The target is a predicted nucleic acid-binding protein with a PIN domain, from Corynebacterium.

Target sequence: MDRKEEPVRVAVDSNLFISLFLDEDENLNDRTEAVLGYDGFDVVLSTLVGIEGVGAVGMRKGASIGPIDNEEIQAARRFFDNADVLWMEVNRKVMLRARDYSTQFVIKPPDATVLACAVESGCEYLFTNDVGLIKHSDSIPGIEICPPPPLTFFPGEEKGFVLPDQPGGEAELPD

Starting nanobody, numbered sequentially rather than by an antibody scheme: QVQLQESGGGLVQPGGSLRLSCAASGTTISNDSMGWYRQAPGKERELVASINIFGIKFYAESVEGRFTISRDNVKNTLYLQMNSLKPEDTAMYYCRDRRYDSWGQGTQVTVSS

Folding the sequences together gives this model.
């Protein structure tokens, strides 16, 4: 991989945070955590992601009467309230771009909004697990929409027991 | 600057196999999102397969399970292994470097019944 002097701007979609806070998919969660901790990335979040990441967590815990408050909601709030990330607001420029995405590519408005925020903030990647959104990646100039990178992309250990300081140990991960 | 040269096309019977190659110069393909596209007569050009800098591969539904995209970073070459070929795979196949929006000249694949 060619070396860059500046971190690459990347966006992270709500569905990755929802999985992370609800512990829905261990492999996906490990990859999302790796994205968030990687020095090579500058993470940009749409303010819509901050809304969806908390609200959807509450709804999935099955509350039928508000206010909704539980440990997972508290964790999500703490994360977004303290996140060392770049925030991209849903402003008029974002709205105009999202509207075009939604009508040109038949992308659902919340997805189009997150994508527009990513593009307007100069992100090179939008990480998501939404196959329906990923299908549009090739058609949208200036950004790539894909799953979070496999753990083998990141420096350091996979979730294994082999330490890098043990010559002759085994990195069992392909790549 | 970026130059892409496809090869490996030809005439093959249904059920046969071909391997397409795309030799690249002016870029290091491991740093770029790369893809194979095809265009049959009277149809729009369509994405067949792609591989990005993270190694994540994508395939069109019509070729999934039959085609494999790969790259050799030493040779700076992108490959498309095409197995179980069908007449509907007949098309001109193009290599693309998405970072530079650069295209090769294409290589013809013909699957005759």
């Amino acid at each position: 991989m060619d070396r860059k002097e500046e971190p690459v701007r990347v966006a992270v979609d709500s569905n990755l945070f929802i999985s992370l806070f609800l512990d829905e998919d261990e492999n996906l969660n490990d990859r999302t955590e790796a994205v968030l901790g990687y020095d090579g990335f500058d993470v940009v979040l749409s303010t819509l992601v901050g809304i969806e990441g908390v609200g959807a967590v509450g709804m999935r815990k099955g509350a039928s009467i508000g206010p909704i408050d539980n440990e997972e909601i508290q964790a999500a709030r703490r994360f977004f309230d303290n996140a060392d990330v770049l925030w991209m607001e849903v402003n008029r420029k974002v709205m105009l771009r999202a509207r075009d995405y939604s009508t040109q590519f038949v992308i659902k408005p919340p997805d189009a909004t997150v994508l527009a925020c990513a593009v307007e903030s100069g992100c090179e990647y939008l990480f998501t697990n939404d196959v329906g959104l990923i299908k549009h990646s090739d058609s949208i100039p200036g950004i790539e929409i894909c799953p979070p990178p496999p753990l083998t992309f990141f420096p350091g250990e996979e979730k294994g027991f082999v330490l890098p300081d043990q010559p002759g140990g085994e990195a069992e991960l392909p790549d | 600057q970026v130059q892409l040269q496809e090869s490996g096309g030809g005439l093959v019977q249904p059920g046969g196999s071909l391997r397409l190659s795309c030799a690249a110069s002016g870029t290091t393909i491991s740093n770029d999102s790369m893809g194979w596209y095809r265009q049959a007569p009277g149809k729009e050009r369509e994405l067949v397969a792609s591989i990005n800098i993270f190694g994540i591969k994508f395939y069109a539904e019509s070729v999934e399970g039959r085609f494999t995209i790969s790259r050799d970073n030493v040779k700076n070459t992108l490959y498309l292994q095409m197995n179980s070929l069908k007449p509907e795979d007949t098309a001109m196949y193009y290599c693309r470097d998405r970072r530079y929006d650069s295209w090769g000249q294409g290589t013809q694949v013909t699957v005759s019944s």

All structures and changes in binding described here are computed predictions, with no measurement to confirm them.

## Design 1: S33E

Think of S33E, in CDR1, as a predicted upgrade to binding. The starting nanobody has no well-defined position on the target, whereas this one settles with E33 near the target's E144. Two carboxylates should repel, so that pairing does not explain the gain. This design becomes the current lead.

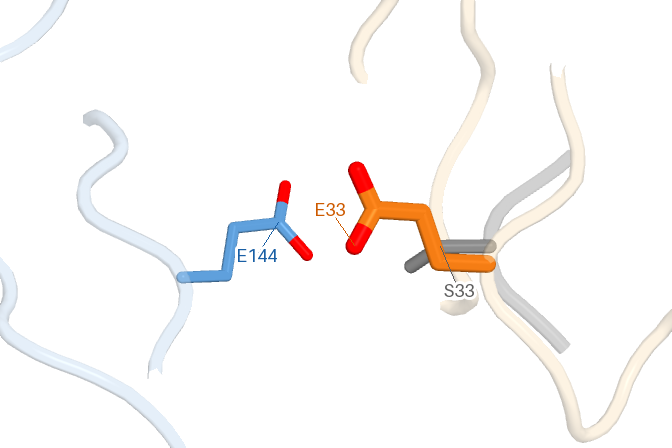
S33E beside target E144, with the old side chain in gray, the new one in orange and the target's residues in blue. Throughout, dashed lines are the polar contacts of just the one model drawn; the text counts only contacts that most of the models share.

## Design 2: R98N

For the R98N variant, we'd expect binding to be much weaker than the current lead's. R98, in CDR3, hydrogen-bonds to the target's backbone at S137, I140 and I143 and rests against its D138. With asparagine, the nanobody can no longer be placed reliably. A short amide probably cannot span the carbonyls that arginine's guanidinium reaches. R98 stays.

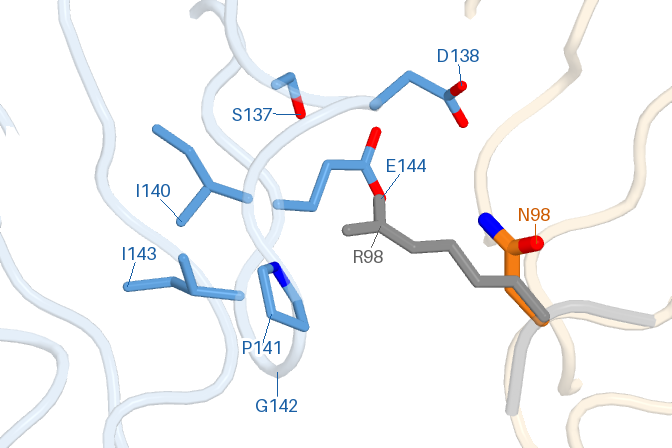
R98N laid onto the earlier design's pose, near target S137, D138, I140 and I143.

## Design 3: I53L/F54Y/G55A

On this prediction, I53L/F54Y/G55A in CDR2 would make binding much weaker. In the current lead, I53 leans on target Y125, G55 makes no lasting contact, and F54 sits in a hydrophobic patch formed by target F41, Y125, F127, C146, P149 and F153. The variant has no convincing docked position. Burying a hydroxyl or losing glycine's backbone freedom could each be costly, but the edits cannot be separated, and none is kept.

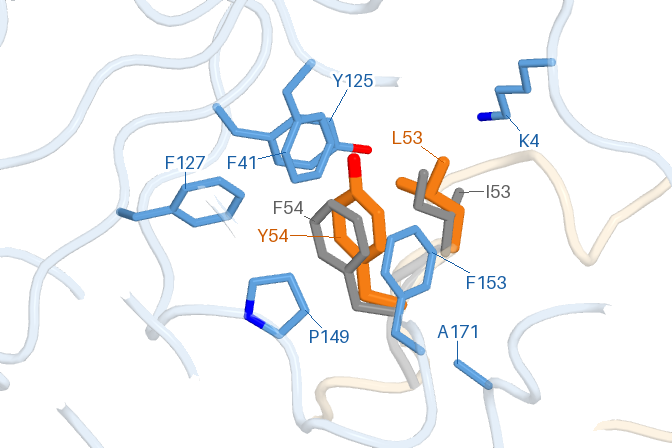
F54Y and I53L laid onto the earlier design's pose, near target F41, Y125, F127, P149 and F153.

## Design 4: F58L/Y100E

Think of F58L/Y100E as an upgrade to modelled binding. In CDR2, F58 has no consistent partner, while L58 meets I134 on a target helix as the nanobody repositions. Position 100, in CDR3, makes no stable contact either way. The new hydrophobic contact is a tempting explanation, though an indirect effect of E100 is also possible. Both edits go forward.

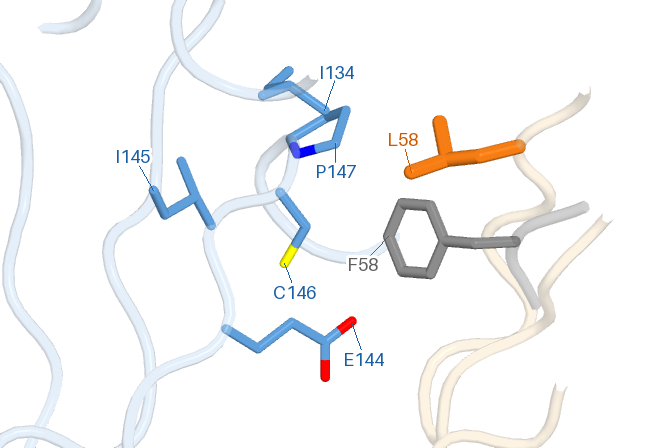
F58L with target I134 and the stretch from E144 to P147.

## Design 5: E33T

With E33T, we'd expect stronger binding than the current lead's. Both side chains lie against E144 on a target strand, but threonine replaces the like-charge pairing with a hydrogen bond. It plausibly keeps the useful packing while giving the carboxylate a donor. T33 joins the current lead.

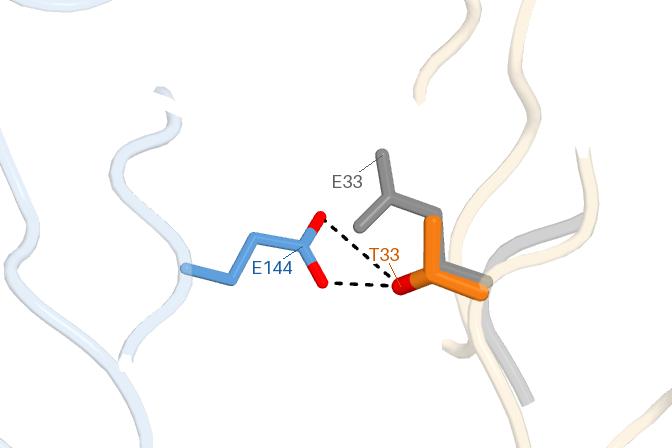
E33T beside target E144.

## Design 6: T33Y

The prediction is that T33Y would weaken binding. Tyrosine still touches target E144, but its hydrogen bond goes to target D138 instead. The nanobody shifts, and its R99 loses a salt bridge to target E124. The ring may be too long to fit without disturbing the surrounding interface, so T33 remains.

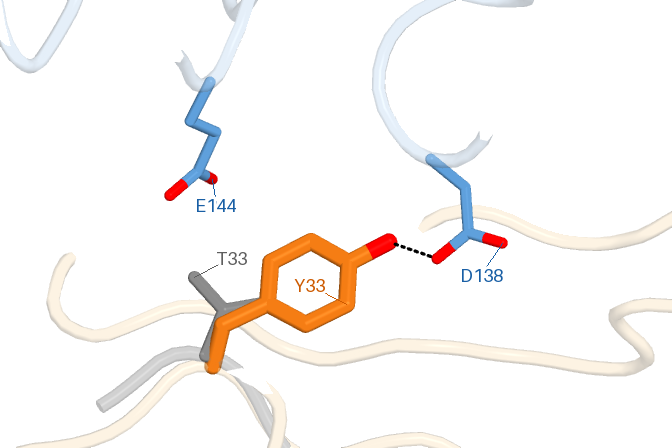
T33Y with target D138 and E144.

## Design 7: R98Y

Read R98Y as a large downgrade to predicted binding. Arginine bonds to the target backbone at S137, I140 and I143, and to the S137 side chain, whereas tyrosine only grazes target D138. The binder moves, and its R96 loses a salt bridge to that same aspartate. As with asparagine, the likely problem is the missing spread of hydrogen-bond donors. The edit is dropped.

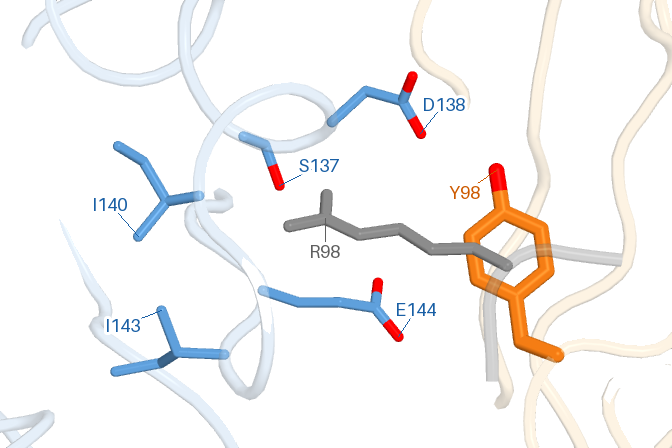
R98Y among target S137, D138, I140, I143 and E144.

## Design 8: I53R/L58Y

For I53R/L58Y, we'd expect binding on par with the current lead's. R53 lies against target Y125 as isoleucine does, while Y58 gives up leucine's contact with target I134. Either both positions tolerate these changes or their effects cancel. The current lead is unchanged.

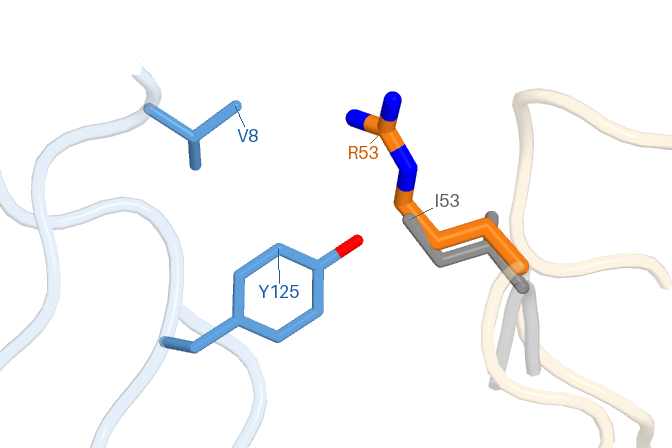
I53R with target V8 and Y125.

## Design 9: T33S/L58F

On this prediction, T33S/L58F would make binding much weaker. Serine keeps the hydrogen bond to target E144 but lacks threonine's methyl group and its packing, and F58 loses touch with target I134. Since the previous design gives up I134 at no net cost, suspicion falls on serine, although this pair does not isolate it. Neither edit is kept.

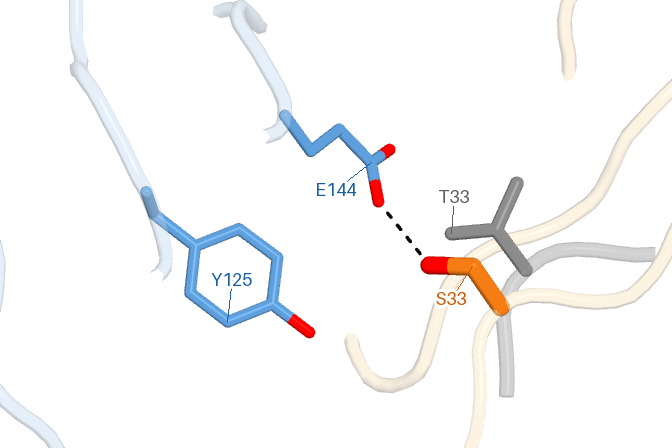
T33S with target Y125 and E144.

## Design 10: I53P

Think of I53P as a computed upgrade to binding. Proline only brushes target Y125, where isoleucine makes fuller contact, and the binder's N31 gains a hydrogen bond to target D2. Proline restricts the backbone, so it may hold CDR2 in a favorable shape, though the contacts alone do not establish that. P53 is carried forward.

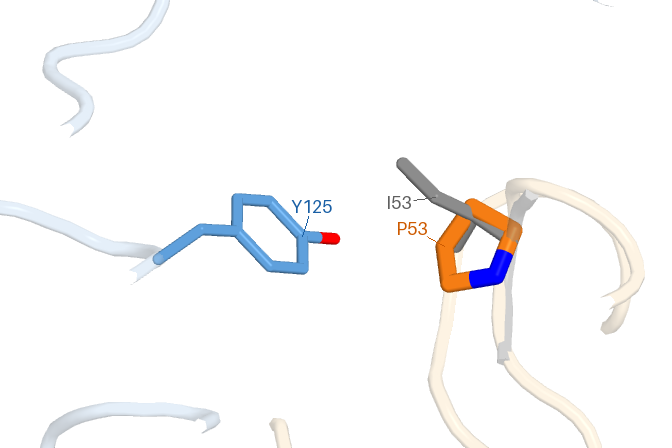
I53P beside target Y125.

## Design 11: N31A

For N31A, in CDR1, expected binding is about the same as the current lead's. Alanine loses the hydrogen bond to target D2 and finds no replacement. That bond therefore seems dispensable, and is unlikely to explain the gain from proline. The current lead keeps N31.

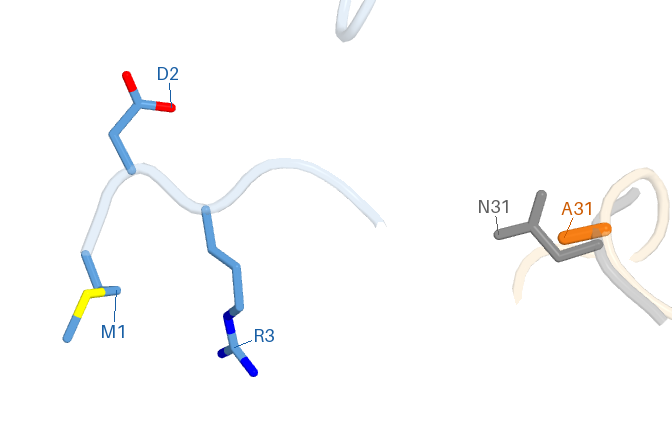
N31A near target M1, D2 and R3.

## Design 12: T33F

As modelled, T33F would make binding much weaker. Phenylalanine rests against target E144 but cannot hydrogen-bond to it, and the bond from binder N31 to target D2 also goes. Since the latter appears to matter little, the likelier cost is a bulky ring with no donor beside a carboxylate. T33 stays.

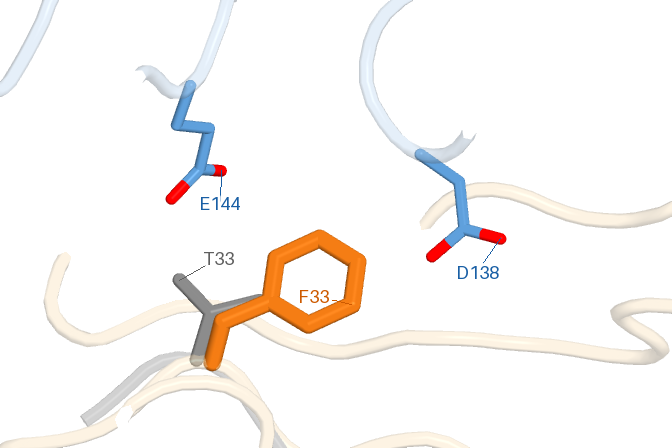
T33F with target D138 and E144.

## Design 13: F54H

Take F54H as a large predicted downgrade to binding. F54 occupies the hydrophobic patch around target F41, Y125 and F127, and with histidine no dependable binding arrangement emerges. Imidazole is aromatic but polar, and probably sheds water at too high a price for this surface. The edit is not kept.

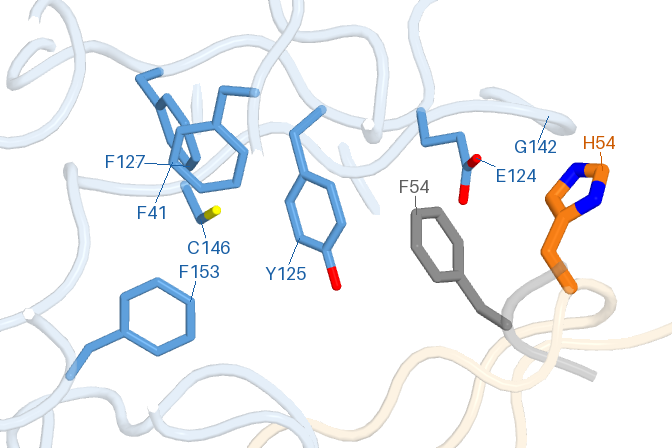
F54H among target F41, Y125, F127, C146 and F153.

## Design 14: T28P

For T28P, in CDR1, we'd expect binding comparable to the current lead's. Neither residue engages the target consistently. The nanobody shifts and its N31 lets go of target D2, again without apparent cost. T28 is retained.

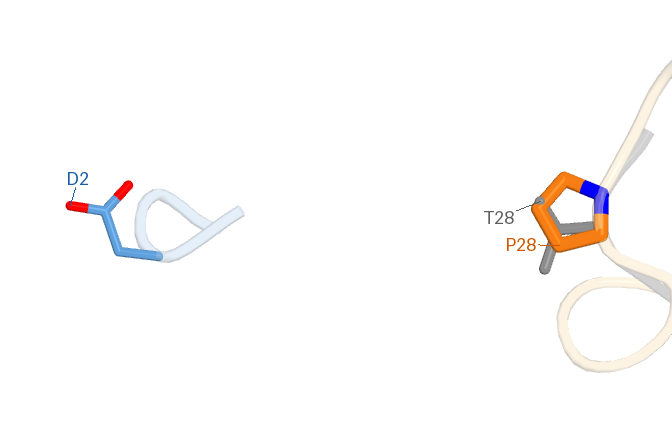
T28P with target D2.

## Design 15: T33S/R98K

On this prediction, T33S/R98K would make binding weaker. S33 hydrogen-bonds to target E144 without threonine's packing. K98 keeps the bond to the target's S137 backbone and forms a salt bridge with its D138, but loses the bonds to I140, I143 and the S137 side chain. Binder N31 also releases target D2. Both edits are conservative, yet preserving a hydroxyl and a positive charge appears insufficient. Either could be responsible, and both are dropped.

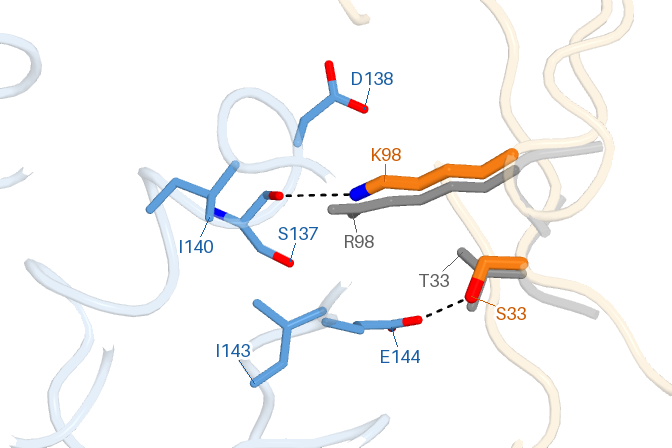
R98K and T33S with target S137, D138, I140, I143 and E144.

## Design 16: F54L/I56V/K57I

Think of F54L/I56V/K57I, all in CDR2, as an upgrade to predicted binding. L54 keeps phenylalanine's hydrophobic partners except target C146. V56 retains isoleucine's contacts with target C146 and P147 and adds P149, while position 57 has no regular partner before or after.

The nanobody also resettles. Its L58 now meets target P147, and its R98 leans on target E144 in place of D138. Binder L47 leaves target D138, and binder N31 loses its bond to target D2. Smaller aliphatic side chains may let the loop fit the patch more closely, but no single edit can take the credit. All three are kept.

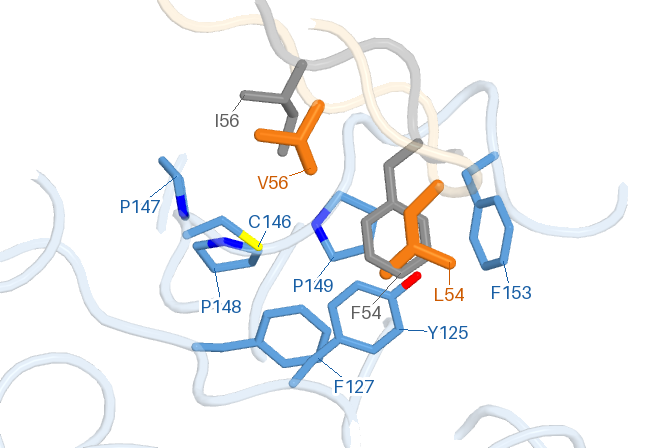
F54L and I56V with target Y125, F127, C146, P147, P149 and F153.

## What the target wants

Design 16 is the best overall, with predicted binding far stronger than the start's and a confidently modelled interface. It carries S33T/I53P/F54L/I56V/K57I/F58L/Y100E.

Final sequence: QVQLQESGGGLVQPGGSLRLSCAASGTTISNDTMGWYRQAPGKERELVASINPLGVILYAESVEGRFTISRDNVKNTLYLQMNSLKPEDTAMYYCRDRREDSWGQGTQVTVSS

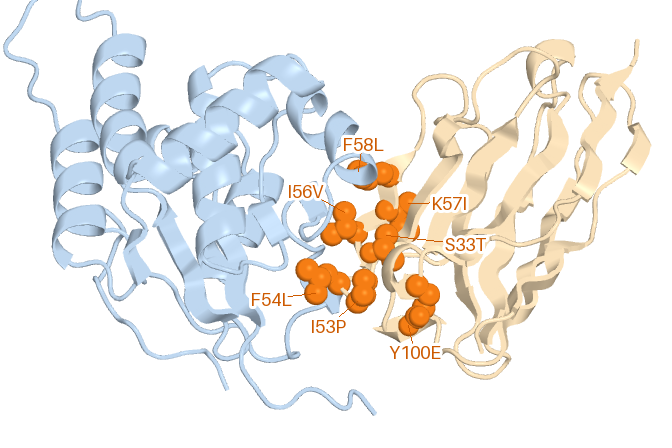
The whole final complex, with the target in pale blue, the binder in pale orange and side chains that differ from the start as orange spheres.

The predictions favor a polar anchor beside a hydrophobic patch. The anchor is binder R98, donating hydrogen bonds to the target backbone at S137, I140 and I143. Asparagine and tyrosine fare very poorly there, and lysine, tried only alongside T33S, reproduces just part of the network. At binder position 33, the preference is for threonine, a compact donor that also packs against target E144, over an acid or an aromatic ring. Binder N52 also bonds to E144, and binder Y37 and R96 engage target D138, though no edit tests these three.

For the patch around target F41, Y125, F127, P149 and F153, the predictions favor leucine or phenylalanine at binder position 54, with aliphatic V56 and L58 covering the neighboring surface around target P147. Polar rings at 54 look best avoided, clearly for histidine and tentatively for tyrosine. Proline is favored at binder position 53, perhaps for loop shape, while the edits tried at 28 and 31 make little predicted difference.